Shaping an antibody against a DUF5678 domain

The starting antibody covered a mostly helical patch on a DUF5678 domain-containing protein from the Parcubacteria group. In the model, its loops lay along a helix near the target's N terminus, where hydrophobic side chains sat among charged ones, and the long heavy CDR3 reached across to another helix and a nearby strand.

The target: MSEKFIGKNIKLSLEFDRYLSKHPDTFKKIPKGACVVITVKGDDAFNRQSKILVDKTRTKTRKCIEARKEGSRWILQPSAV

The starting heavy and light chains: VH: QVQLVQSGAEVKKPGSSVKVSCKASGGSVSLHILSWVRQAPGQGLEWMGWILSSEPVTNYAQKFQGRVIITADESSNTAYMELNSLKSEDTAVYYCAKMRVSLQLPPAPSHTLYMDIWGQGTMVTVSS VL: DIVLTQTPLSLPVSLGDQASISCRSSQSLEDGNRRNYLHWYLQKPGQSPKLLIYKVSNRASGVPDRFSGSGSGTDFTLKISRVEAEDLGVYFCSQSNIFRPPTFGAGTKLELK

All structures and outcomes here were computed, and none came from an experiment. Numbering runs sequentially along each chain. Antibody residues are marked heavy or light, and unmarked ones belong to the target. Each variant was compared with the parent, the best design up to that point.

The first variant was heavy L31I+E55R+L105D with light R35G. Heavy L31 had rested on E3, heavy E55 on G7 and K11 with a salt bridge to the latter, and heavy L105 on L53, while light R35 had no steady partner. It was a poorer predicted binder, with no reliable pose. An arginine facing a lysine and an aspartate beside a leucine were both plausible liabilities.

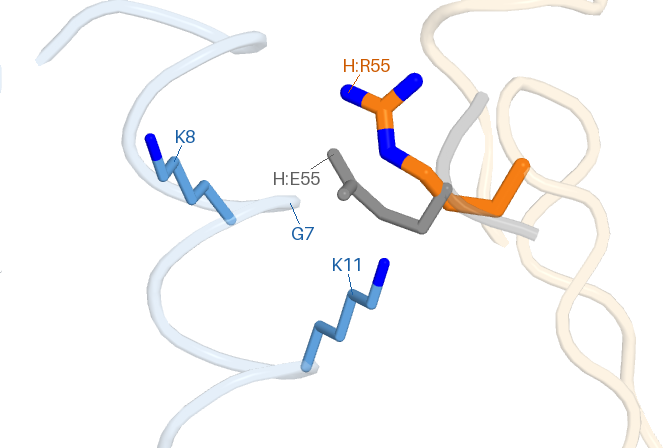
Heavy E55R overlaid on the parent's pose near G7, K8 and K11, with the old side chain gray, the new one orange and target residues blue. Here and below, any dashes link polar atoms that lie close in one sampled model; the text goes by what most predictions agree on, which may be fewer bonds.

Next came heavy P106L+P107G+A108I with light F99R. The prolines had only grazed the G33 to C35 stretch, heavy A108 had no steady contact, and light F99 lay on S13, L14 and D17. This variant came out ahead in the prediction and became the parent. Heavy L106 met R62, heavy I108 settled on L20 and F27, and light R99 formed a salt bridge with D17. Backbone hydrogen bonds joined heavy G107 to A34 and heavy L105 to V36. Removing the prolines may have freed the loop to pair with the target's backbone, though the new hydrophobic and charge contacts could have mattered as much.

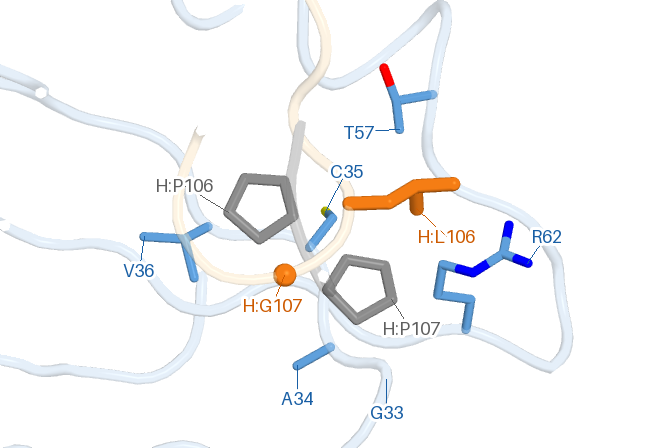
Heavy P106L+P107G beside G33, A34, C35, V36 and R62.

Light G32S changed a CDR1 glycine that had no steady contact with the target. Predicted binding stayed about level, and the parent was kept. The serine found no partner either.

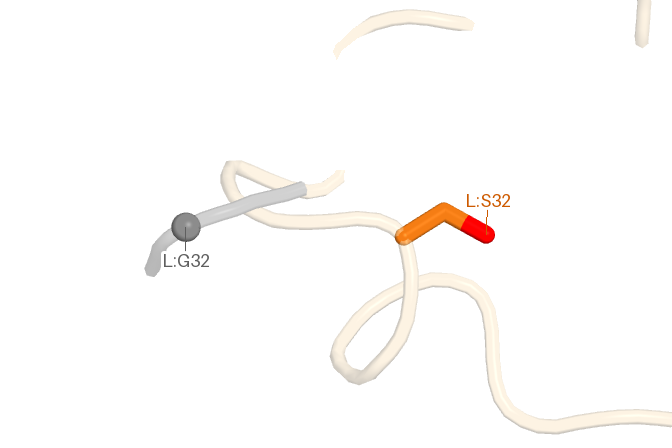
Light G32S, with the parent overlaid on the new pose and no target residue close enough to draw.

Heavy H111Y was then combined with light G32S+N33D. Heavy H111 had hydrogen-bonded to N9, and neither light residue had a regular partner. The combination was predicted to diminish binding. The tyrosine kept the bond and leaned on N9 and I10, but heavy W50 lost L14, heavy L103 lost I6, and heavy L105 lost its bond to V36. A local gain seemed to come with loosening elsewhere.

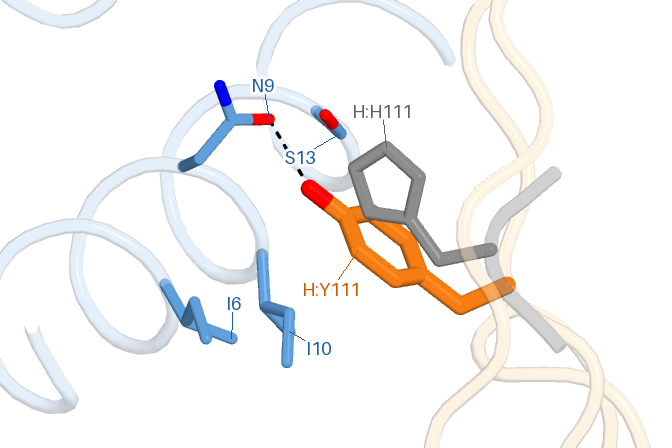
Heavy H111Y among I6, N9, I10 and S13.

Heavy E55K+V57I with light I98N altered residues along the N-terminal helix. Heavy E55 had lain against G7, K8 and K11, hydrogen-bonding to the K8 backbone, while heavy V57 touched K11 and light I98 touched L14. The variant came out far behind in the prediction and could not be placed with confidence. Another positive charge near the lysines probably hurt, as might a polar asparagine against L14.

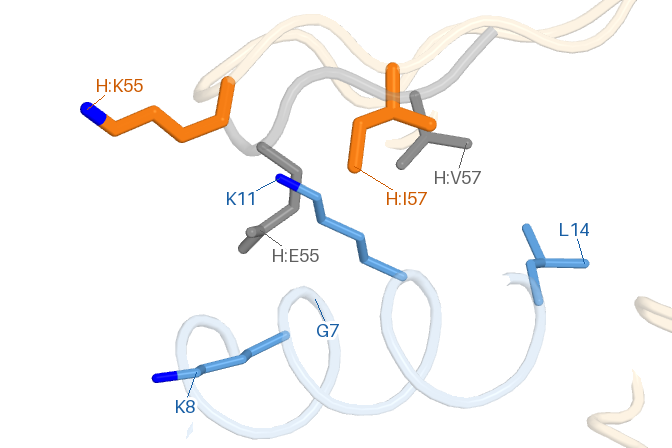
Heavy E55K+V57I overlaid on the parent's pose near G7, K8, K11 and L14.

In heavy W50V+L52K+L105Q+L106I, the old residues were all hydrophobic. Heavy W50 had covered L14, heavy L52 sat on G7 and I10, heavy L105 lay on L53, V54 and T57 while bonding to V36, and heavy L106 met R62. The result was a much poorer predicted binder, without a trustworthy pose. Shrinking the tryptophan and making leucines polar likely stripped away hydrophobic cover, though no single change could be blamed.

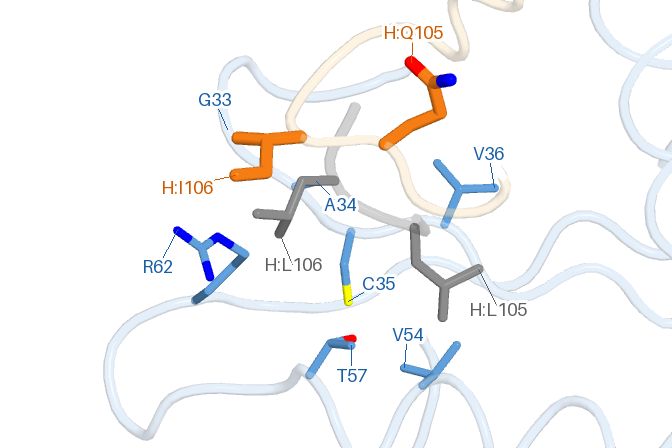
Heavy L105Q+L106I near A34, V36, V54, T57 and R62.

Heavy V101I+L105F+G107S enlarged side chains in CDR3. Heavy V101 had touched I6 and I10, heavy L105 held the L53, V54 and T57 patch, and heavy G107 paired with A34. These changes were predicted to diminish binding. The backbone bonds survived and heavy E55 regained its salt bridge to K11, but heavy I101 lost I6 and heavy F105 lost T57. The larger side chains may simply have fitted less well.

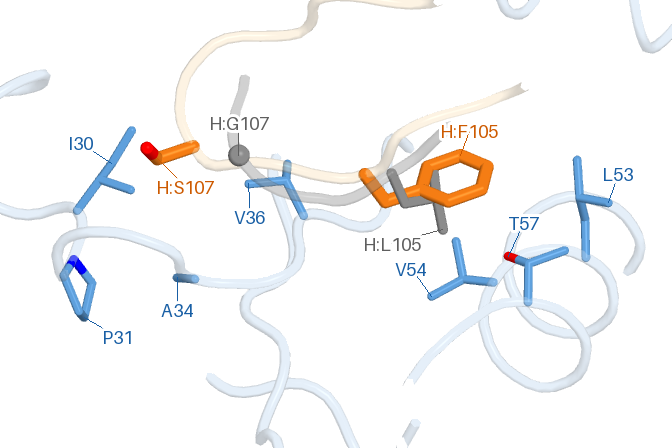
Heavy L105F+G107S with A34, V36, L53, V54 and T57.

Heavy L103F+H111F was paired with light R99N. Heavy L103 had spanned I6 and L53, heavy H111 bonded to N9, and light R99 bridged to D17. In the prediction, this variant came out behind. Heavy F103 held only L53, and heavy L105 shifted toward C35 and R58, giving up L53 and its V36 bond. Heavy F111 and light N99 still touched N9 and D17, respectively, but without the hydrogen bond or salt bridge, a likely cost.

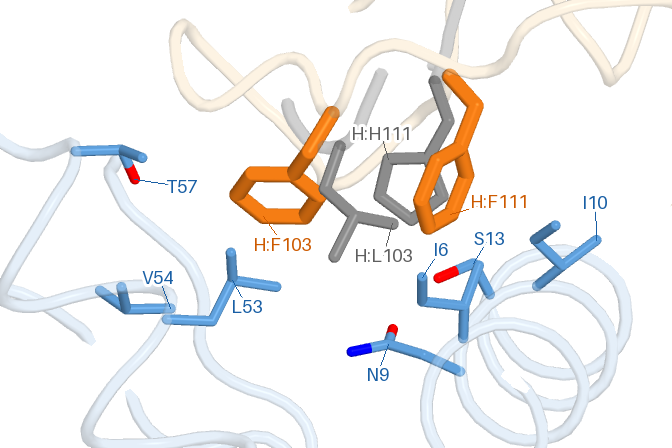
Heavy L103F+H111F near I6, N9, I10 and L53.

Another variant joined heavy L103F+G107T to light E30L. Heavy L103 had sat on I6 and L53, heavy G107 paired with A34, and light E30 had no steady contact. It was a better predicted binder and took over as parent. This time heavy F103 reached M1 and N9 as well as I6 and L53. Heavy T107 kept the backbone bond and touched G33, heavy E55 bridged to K11, and light L30 stayed clear of the target. The ring may have filled the space between the helices, although its previous showing suggested that this depended on the accompanying changes.

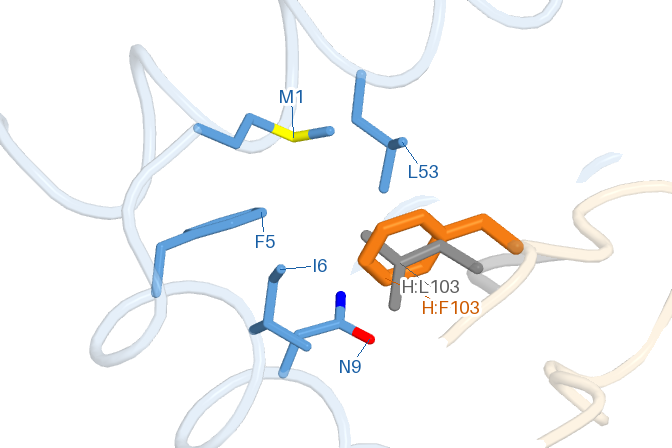
Heavy L103F among M1, F5, I6, N9 and L53.

Heavy H32G+L105G came with light V56A. Heavy H32 had rested on E3 and K4, heavy L105 lay on C35, L53 and V54 and bonded to V36, and light V56 had no steady partner. Together they were predicted to diminish binding sharply. The glycines only brushed E3 and T57, heavy T107 lost its bond to A34, and heavy I108 traded F27 for F16. Removing the leucine plausibly unseated that part of the loop.

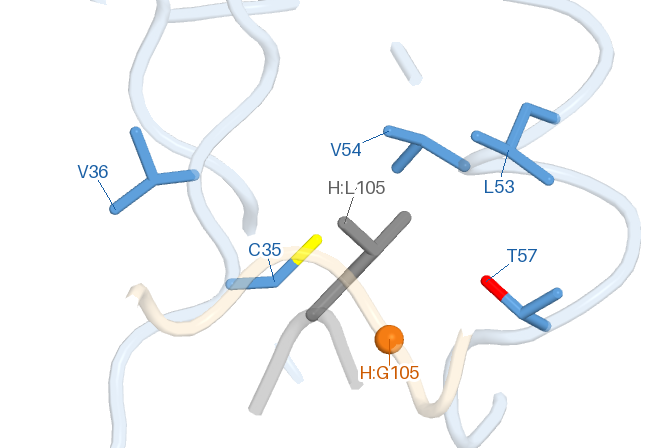
Heavy L105G beside C35, V36, L53, V54 and T57.

Light G32S was tried alone on this parent, where the glycine still had no lasting contact. The variant came out behind in the prediction. The serine gained nothing and heavy L52 lost K11, but the contacts offered no clear explanation.

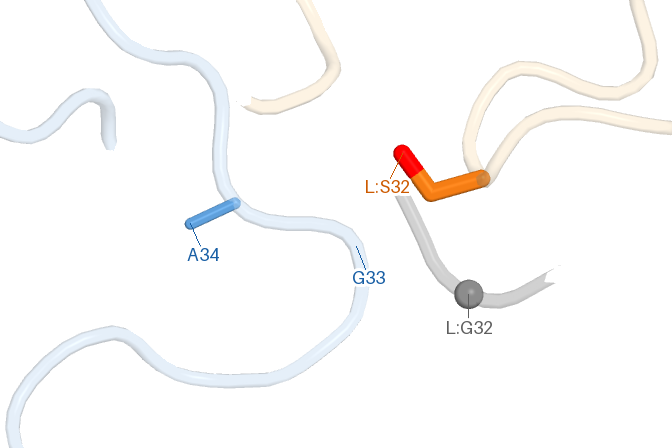
Light G32S near G33 and A34, with the parent overlaid on the new pose.

Heavy L52T+F103I was combined with light I98P. Heavy L52 had covered G7, I10 and K11, heavy F103 sat among M1, I6, N9 and L53, and light I98 lay on I10 and L14. This was a far poorer predicted binder, and no dependable pose emerged. Each change trimmed a side chain on the helix's hydrophobic face, and the proline may also have distorted light CDR3.

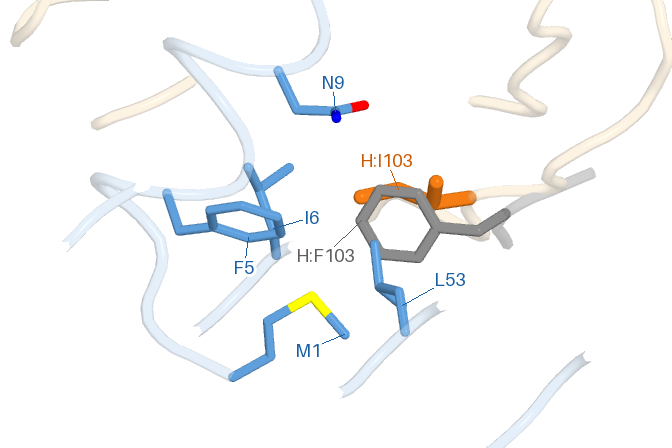
Heavy F103I near M1, F5, I6, N9 and L53.

Heavy H32G by itself removed the histidine that lay against E3 and K4. The change was predicted to boost binding and was carried forward. The glycine hardly reached E3, heavy T107 added a hydrogen bond to the A34 backbone, and heavy L105 lost its bond to V36. These shifts did not obviously explain the gain, though the histidine may have crowded the helix. The result did point toward heavy L105G as the likelier cause of the earlier steep drop.

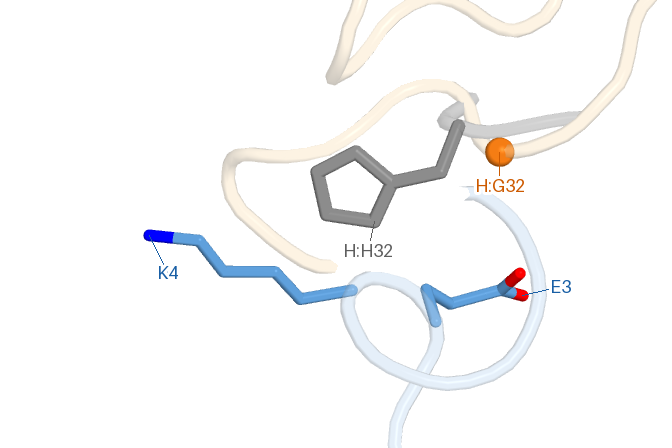
Heavy H32G beside E3 and K4.

Heavy G32S+L52V+F103L+L106Q followed. Heavy G32 had skimmed E3, heavy L52 rested on I10 and K11, heavy F103 contacted M1, I6, N9 and L53, and heavy L106 grazed A34 and V36. The variant was a poorer predicted binder. Heavy V52 touched only G7, and heavy L103 exchanged N9 for F5, while the other new residues stayed peripheral. Reduced cover of I10 and K11 was one likely cause.

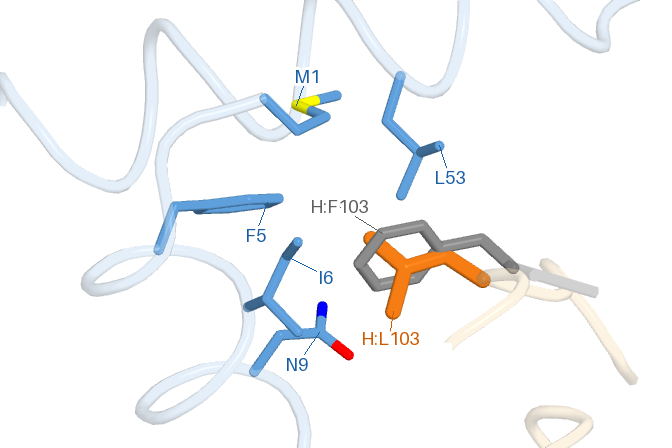
Heavy F103L among M1, F5, I6, N9 and L53.

Heavy E55F replaced the glutamate that lay on G7, K8 and K11, bonding to the K8 backbone and bridging to K11. It was predicted to diminish binding. The ring touched the same residues but made neither polar interaction, suggesting that the acidic group mattered beyond the space it filled.

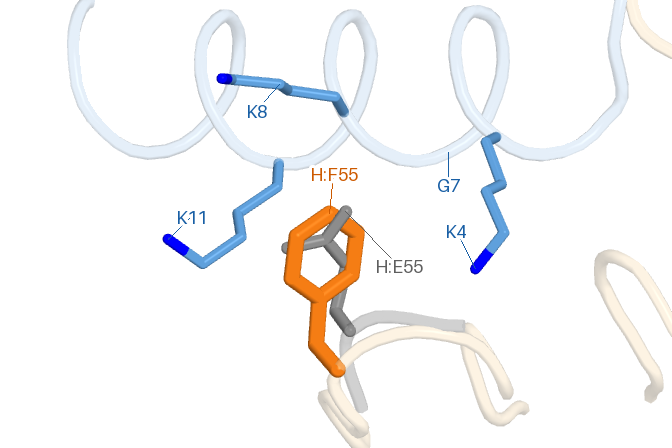
Heavy E55F with K4, G7, K8 and K11.

Heavy H111Y, now on its own, replaced the histidine bonded to N9. Predicted binding was essentially unchanged, so the parent stayed. The tyrosine kept that bond and lay against I6, N9 and I10, while heavy L52 lost K11 and heavy E55 lost K8. Gains and losses may have cancelled.

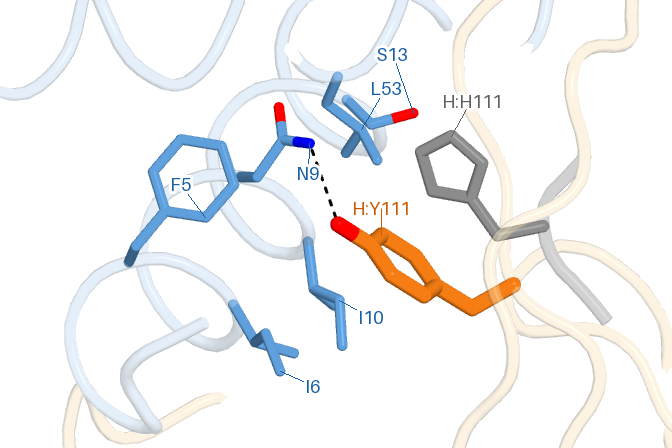
Heavy H111Y near I6, N9, I10 and S13.

The best design overall carried heavy H32G+L103F+P106L+P107T+A108I and light E30L+F99R. It was a far better predicted binder than the start, with a moderately confident modelled interface.

Its sequences: VH: QVQLVQSGAEVKKPGSSVKVSCKASGGSVSLGILSWVRQAPGQGLEWMGWILSSEPVTNYAQKFQGRVIITADESSNTAYMELNSLKSEDTAVYYCAKMRVSFQLLTIPSHTLYMDIWGQGTMVTVSS VL: DIVLTQTPLSLPVSLGDQASISCRSSQSLLDGNRRNYLHWYLQKPGQSPKLLIYKVSNRASGVPDRFSGSGSGTDFTLKISRVEAEDLGVYFCSQSNIRRPPTFGAGTKLELK

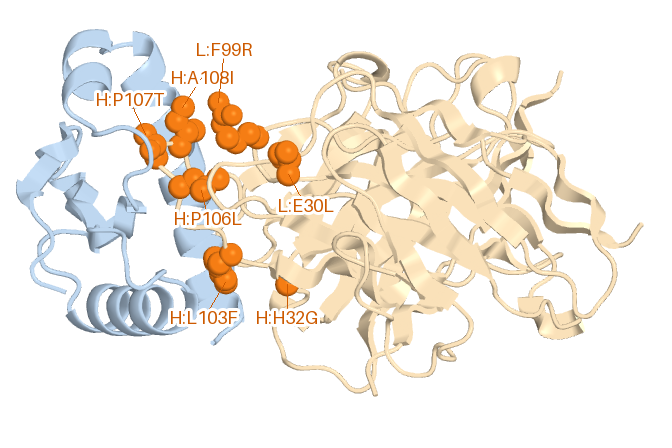
The final complex, with the target pale blue, the antibody pale orange and side chains that differ from the start as orange spheres.

The predictions favored hydrophobic cover of I6, I10 and L14, supplied by heavy W50, L52 and V101 and light I98, with heavy F103 spanning the helices. Further along CDR3, they favored heavy L105 against L53 and V54, a backbone at heavy 107 able to pair with A34, and heavy I108 on F27. Around that core, the preferred design had an acid at heavy 55 for K11, a hydrogen-bonding side chain at heavy 111 for N9, light R99 for D17, heavy K98 bridging to E3, and glycine at heavy 32. Most of these preferences were inferred from grouped changes, with only those at heavy 32, 55 and 111 tested singly. On that evidence, the things to avoid were positive charge facing K8 and K11, smaller or polar replacements on the hydrophobic patches, and losing the polar partners of N9, K11 and D17.